The target is small ribosomal subunit protein bS6 from a Poribacteria bacterium: MREPRQYEVMFIIKPDLGAERTNDSINQVVEYMESNGCQVKRVERWGIRRLAYEIKKGQKFREGYYVIIIFDCDPQFAEPFKRWLMLRDEVLRVLLVRSEADPTKPIKPPTVEVLDVYEEELTPPQTTASSQASSQQSEKEG

The starting binder is a 72-residue minibinder: QNNKKEKIKKKFLEKMKKLIRKNLGEEEAKELEEKAEKVLKKLLKEDEDEEEFKQDLRLYKLLVLRKIQYKQ

Predicted complex (target, then binder):
């Protein structure tokens, strides 16, 4: 048995469910977490935001409803929880990380959302010191 | 396959460090940079293809931006 640790999970819900079904999904996730011993400390609803890349799950999505939950749980549950969450039909993506956030302080969504639509920041290197380039050089590093 | 993800991780981490250093003081930046490196190492170990890894990195950038906003 391990001591609980604090995590934050960001997950993205299909944008076309509507408010009722979106809220139902979030409630079901929280209920699942609590029934497995998690202590949910904060739920942040960021709402509909653009995705950095299209995600295909049945159809293609360019937007999603972003949710962040800060919680404590047994570390052994973290990976099974992530898998469970990814398997939900309405969930497009999940990121789960350890957290040092203070859940009692209100935090609003990032104000620099435009930076995340700059997909070339994650394409192959654009180092200024060498041949920079077109996309083809960036993709050939192996 | 992991070689490509490792190179992507290194490039992303360097850009992330620039973002962090631009917006935080030296002590706070060092702490967040060390955490970011640990998180990216964990993400690299996951059984995901290259495209999924890139998406995880972009989501993590949002979490870092949120933390920068919080500390300001």
């Amino acid at each position: 048995m391990r001591e609980p640790r604090q995590y934050e999970v960001m997950f993205i819900i299909k944008p076309d469910l509507g408010a009722e079904r979106t809220n139902d999904s979030i409630n079901q996730v929280v209920e699942y977490m609590e029934s497995n011993g998690c202590q949910v400390k904060r739920v942040e609803r960021w709402g509909i935001r653009r995705l950095a890349y299209e995600i295909k799950k049945g159809q293609k999505f360019r937007e999603g409803y972003y949710v962040i939950i800060i919680f404590d749980c047994d570390p052994q549950f973290a990976e099974p929880f992530k898998r469970w969450l990814m398997l939900r039909d309405e969930v497009l993506r999940v990121l789960l990380v350890r957290s040092e956030a203070d859940p009692t302080k209100p935090i609003k969504p990032p104000t620099v959302e435009v930076l995340d639509v700059y997909e070339e920041e994650l394409t192959p290197p654009q180092t200024t010191a060498s041949s920079q380039a077109s996309s083809q050089q960036s993709e050939k590093e192996g | 396959q992991n070689n490509k993800k490792e190179k992507i991780k290194k490039k992303f981490l360097e850009k992330m460090k620039k973002l962090i250093r631009k917006n935080l003081g030296e002590e706070e930046a060092k702490e967040l940079e060390e955490k970011a490196e640990k998180v990216l190492k964990k993400l690299l170990k996951e059984d995901e293809d290259e495209e999924e890894f890139k998406q995880d990195l972009r989501l993590y950038k949002l979490l870092v931006l949120r933390k920068i906003q919080y500390k300001q």

The binder lays its third helix across the target's sheet, where hydrophobic Met10 and Leu95 sit among charged residues such as Glu44 and Arg93. The site extends to a target loop running from Glu100 to Pro110. Every structure and binding outcome here comes from computation, and none from measurement. Each step changes the parent, meaning the best design so far.

We begin with glutamate in place of the binder's Tyr70, which hydrogen-bonds to the target's Lys105 and rests against Ile107. So here's the deal: the variant is predicted to bind far better, and it becomes the parent. Glu70 still touches both residues, reaches Ala101 and hydrogen-bonds to the backbone of Asp102. The binder's Lys67 also finds the backbone of the target's Glu100. A carboxylate probably suits this loop, with its available backbone and nearby lysine.

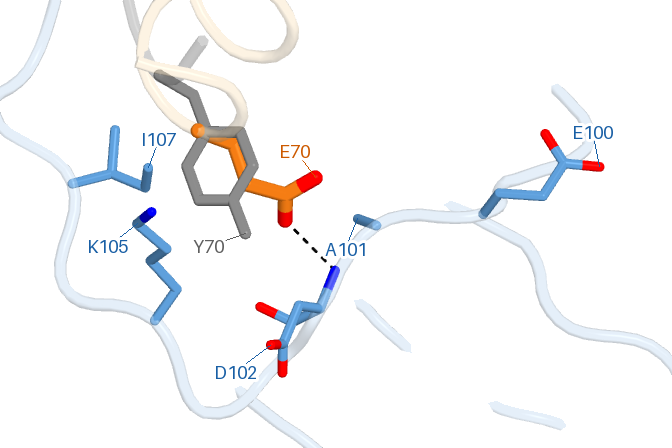
Glutamate in place of Tyr70 near Asp102, Lys105 and Ile107, with the old side chain gray, the new one orange and target residues blue. Throughout, dashed lines are the polar contacts of just the one model drawn; the text goes by what most predictions agree on, which may be fewer bonds.

Next comes glutamine in place of Lys35, a second-helix residue that forms a salt bridge with the target's Glu100 and a hydrogen bond to the Arg98 backbone. The way I see it, this is a predicted loss for binding, so Lys35 stays. Gln35 hydrogen-bonds to Glu100 but lets go of Arg98, and being neutral it cannot form the salt bridge, which likely explains the drop.

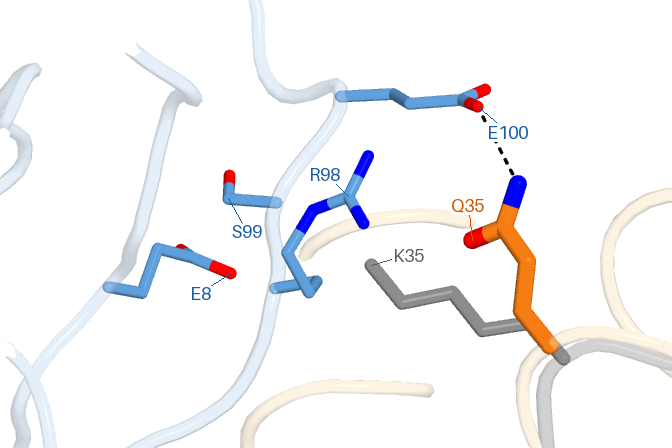
Glutamine in place of Lys35, with the target's Arg98 and Glu100.

This step pairs tyrosine in place of Glu52 with lysine in place of Leu62. Glu52 holds the target's Arg93 through a backbone hydrogen bond, while Leu62 nestles against Met10, Trp46, Tyr66 and Val112. Note that the pair sharply weakens predicted affinity, and neither is kept. The binder shifts, with Tyr52 still holding Arg93 but Lys62 retaining only Tyr66 and adding Leu115. I suspect the charge on a hydrophobic patch, though the two substitutions cannot be separated.

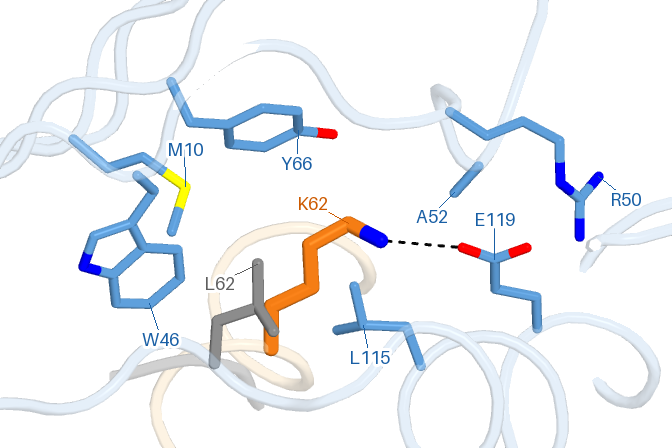
Lysine in place of Leu62, with the target's Met10, Trp46, Tyr66 and Leu115.

Now phenylalanine goes in place of Gln55, which touches the target's Tyr53, Ile55 and Arg93, and valine in place of Lys67, which bonds to the Glu100 backbone. This variant is predicted to bind about the same, so the parent stands. The binder moves, and Phe55 adds the target's Ile12 and Leu51 while giving up a hydrogen bond to Tyr53. Val67 has no lasting contact. Gains and losses may cancel.

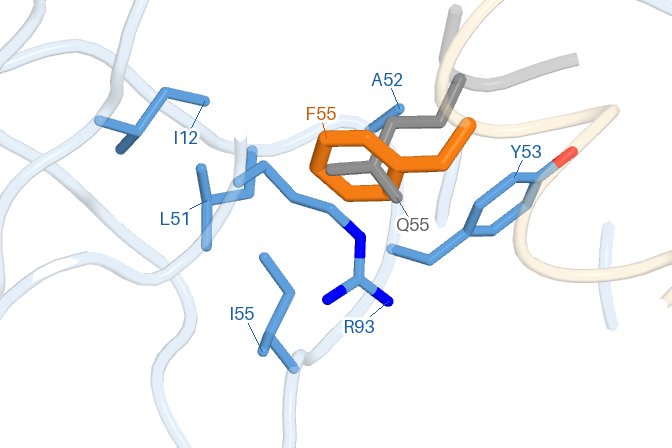
Phenylalanine in place of Gln55, with the target's Ile12, Leu51, Tyr53, Ile55 and Arg93.

Aspartate in place of Glu48 shortens a binder loop residue that forms a salt bridge with the target's Arg93. I read the prediction as a non-event for binding, and Glu48 stays. Asp48 makes the same bridge, suggesting that either acid can reach.

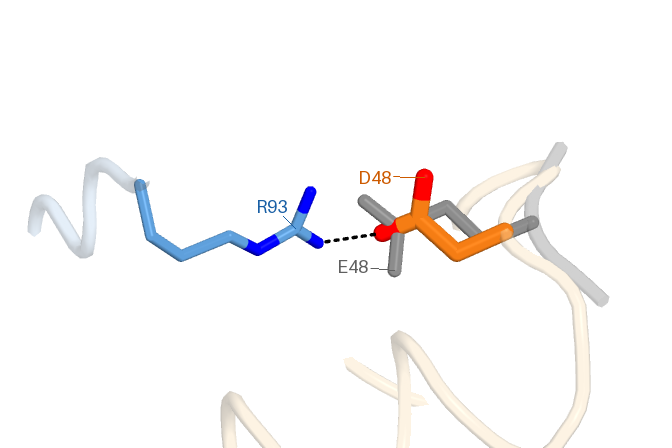
Aspartate in place of Glu48, beside the target's Arg93.

Then comes tyrosine in place of Leu63, which sits against Glu8, Met10 and Leu95 on the target's sheet. Expected affinity falls steeply, and the substitution is dropped. The binder can no longer be placed reliably, so there are no new contacts to read. A large ring with a hydroxyl may simply not fit here.

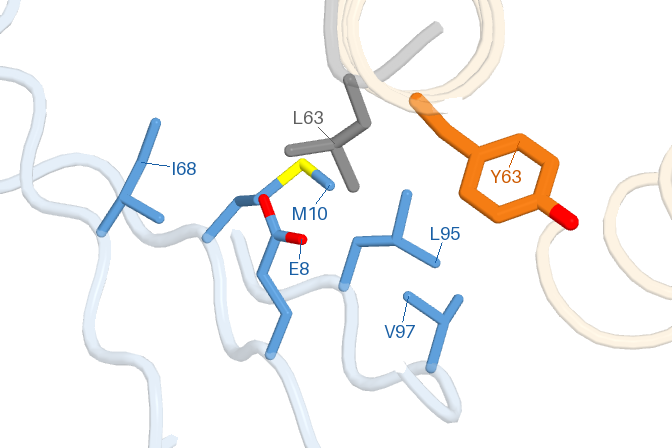
Tyrosine in place of Leu63, with the target's Glu8, Met10 and Leu95.

On the second helix, methionine goes in place of Val39, which leans on the target's Val97. Here's the deal with this one: it is predicted to bind far worse, and Val39 remains. Again the docked position is too uncertain to interpret. Both residues are hydrophobic, so the trouble is plausibly methionine's length or shape.

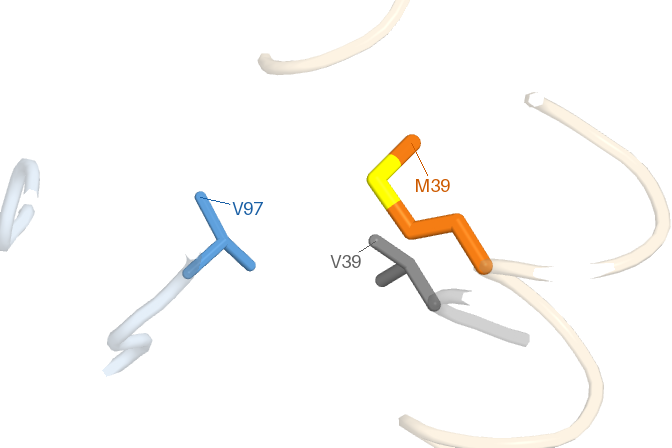
Methionine in place of Val39, next to the target's Val97.

Phenylalanine in place of Leu62 revisits the target patch of Met10, Trp46, Tyr66 and Val112. As I see it, predicted binding hardly changes, and the parent keeps its leucine. Phe62 holds the first three partners and loses Val112. The patch apparently accepts a larger hydrophobic group without rewarding it.

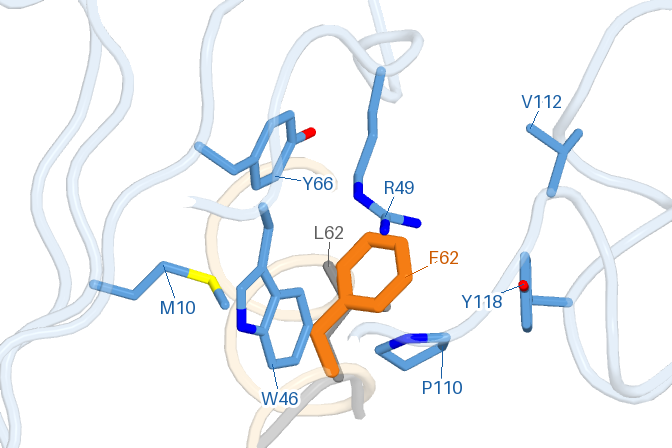
Phenylalanine in place of Leu62, with the target's Met10, Trp46, Tyr66 and Val112.

Arginine in place of Asp56 reverses the charge of another salt-bridge partner of the target's Arg93. Note the outcome: much weaker computed affinity, so Asp56 stays. Arg56 hydrogen-bonds to the Val94 backbone, and the binder's Arg58 and Lys61 pick up bridges to the target's Glu119. These apparently cannot make up for losing the original bridge and putting a positive charge near Arg93.

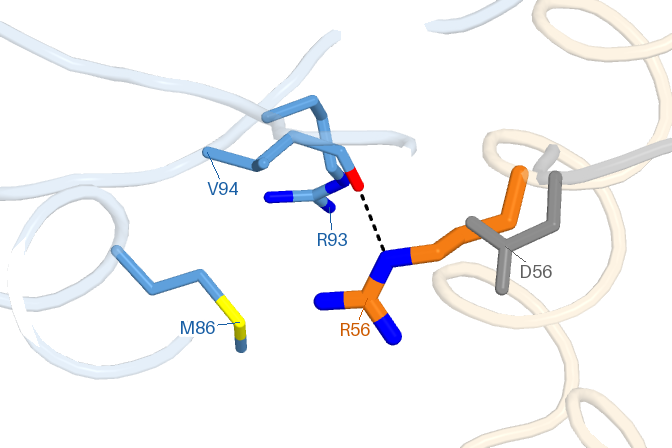
Arginine in place of Asp56, with the target's Arg93 and Val94.

Next is arginine in place of Lys67, whose contact is that hydrogen bond to the target's Glu100 backbone. The variant is predicted to bind better and takes over as the parent. Arg67 forms a salt bridge with Glu100 and lies against Ala101. Its longer reach and broad charged tip probably engage the loop more fully.

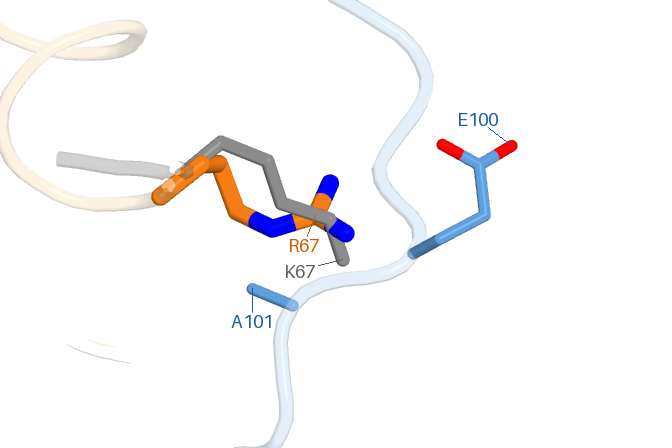
Arginine in place of Lys67, with the target's Glu100 and Ala101.

On the first helix, valine goes in place of Lys11, which only grazes the target's Glu121. To my eye this is a non-event for modelled binding, and it is not carried forward. Val11 merely brushes Glu121 and Leu122, likely too far out on the rim to matter.

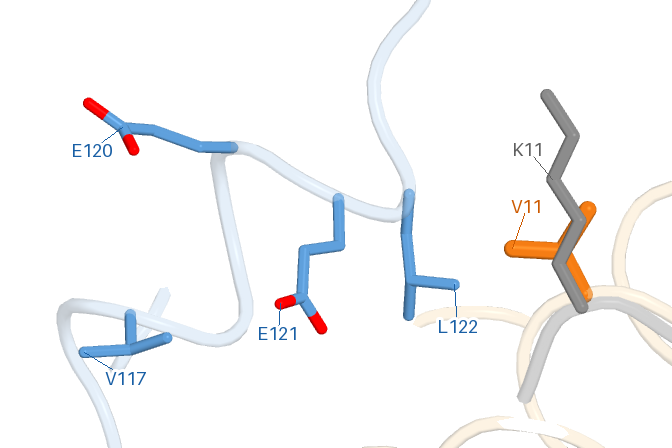
Valine in place of Lys11, near the target's Glu121 and Leu122.

Glutamine in place of Lys11 offers a neutral polar group at the same glancing contact with Glu121. It leaves predicted affinity about as it is, and Lys11 stays. Gln11 makes no persistent contact, reinforcing the impression that this position contributes little.

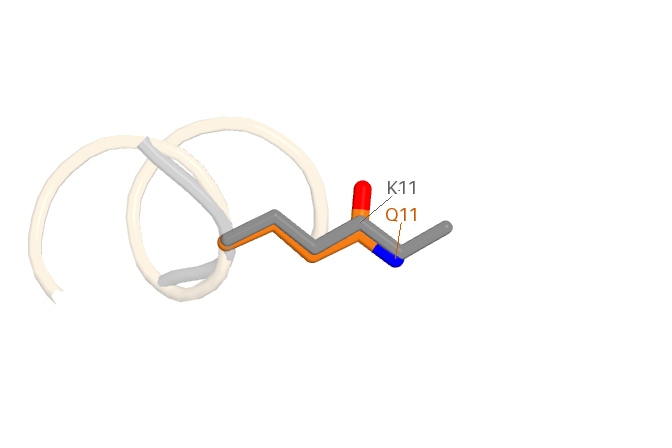
Glutamine in place of Lys11, with the old binder overlaid on the new pose and no target residue near enough to draw.

Now tryptophan goes in place of Arg58, which lies against the target's Ala52, Tyr53 and Tyr118, and glutamate in place of Arg67, the partner of Glu100. So here's the deal: predicted binding is worse, and both are set aside. Trp58 trades Tyr53 for Glu119 and Leu122. Glu67 loses hold of the target, and the binder's Arg66 loses its bridge to Glu44. Repulsion between Glu67 and Glu100 is plausible, but the tryptophan could share the blame.

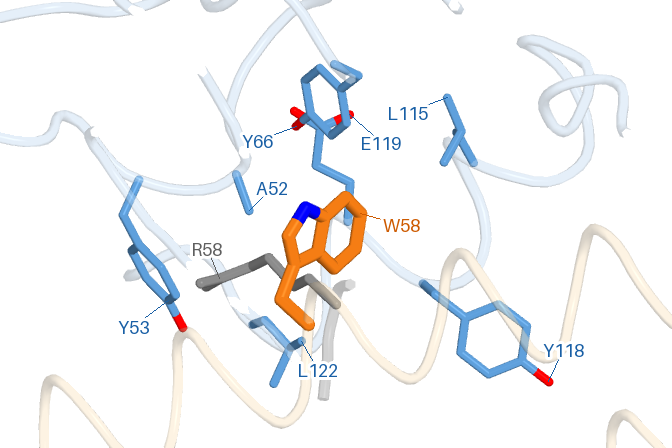
Tryptophan in place of Arg58, with the target's Ala52, Tyr53, Tyr118 and Leu122.

Aspartate in place of Gln69 changes a residue that rests on the target's Ile107 and Lys108 and hydrogen-bonds to the Lys108 backbone. The way I see it, this is a large predicted loss, so Gln69 is retained. Asp69 has no stable contact, despite the nearby lysine. It is probably too short, and it lacks glutamine's side-chain hydrogen-bond donor.

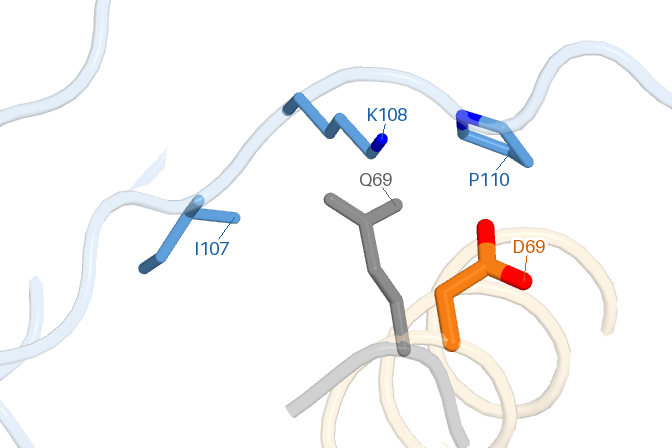
Aspartate in place of Gln69, with the target's Ile107 and Lys108.

Phenylalanine in place of Leu57 alters a third-helix position with no regular target contact. Note that it weakens predicted affinity, and the parent is unchanged. Phe57 makes no regular contact either, but the binder shifts, losing the bridges from its Glu48 to Arg93 and its Arg67 to Glu100. The effect seems indirect, perhaps through the binder's own packing.

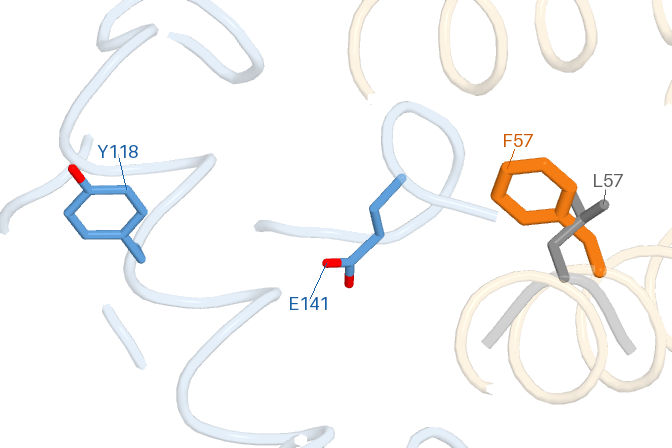
Phenylalanine in place of Leu57, with the target's Tyr118 and Glu141.

Another step puts arginine in place of Lys38, which has no consistent target contact, and alanine in place of Arg58, the neighbor of the target's Ala52, Tyr53 and Tyr118. This variant is predicted to bind better and becomes the parent. Arg38 stays off the target, and Ala58 just skims Ala52. Elsewhere, the binder's Lys42 gains a bridge to Glu79 and its Leu63 settles against Glu8 and Leu95, while its Arg66 loses a bridge to Glu8. The binder may seat more comfortably, but neither substitution can be credited alone.

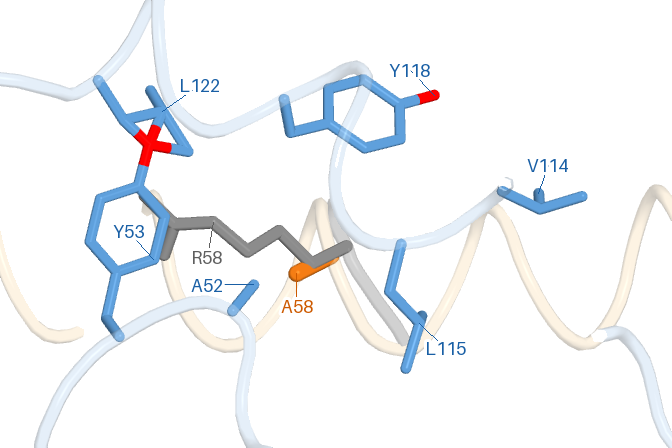
Alanine in place of Arg58, with the target's Ala52, Tyr53 and Tyr118.

That design is the best overall. It carries Arg38, Ala58, Arg67 and Glu70, has a confidently modelled interface, and is predicted to bind far better than the start: QNNKKEKIKKKFLEKMKKLIRKNLGEEEAKELEEKAERVLKKLLKEDEDEEEFKQDLALYKLLVLRRIQEKQ

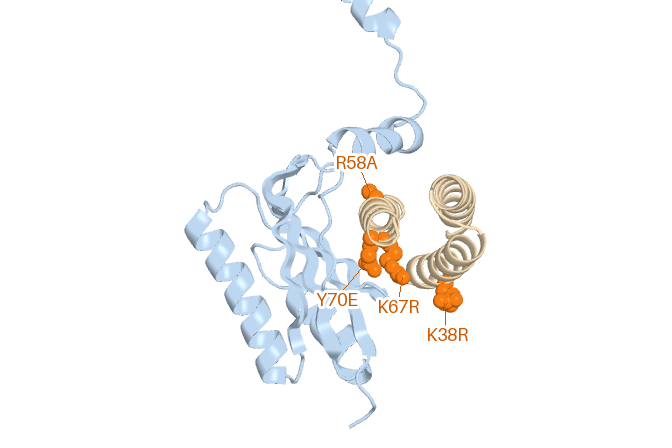
The final complex, with the target pale blue, the binder pale orange and the side chains that differ from the start as orange spheres.

For this target, the predictions favor a closely fitted hydrophobic center: binder leucines at 59, 62 and 63 over the target's Met10, Trp46 and Leu95, and Val39 against Val97. Position 62 tolerates phenylalanine, but tyrosine at 63, methionine at 39 and phenylalanine at 57 are best avoided.

Around that center, they favor matched charges. The target's Arg93 wants acids at binder positions 48 and 56, with arginine at 56 strongly disfavored, while its Glu100 suits Lys35 and Arg67. Further along that target loop, the binder's Gln69 and Glu70 supply hydrogen bonds to the backbone, and aspartate is a poor stand-in at 69. Position 11 appears flexible, and 58 need not be large.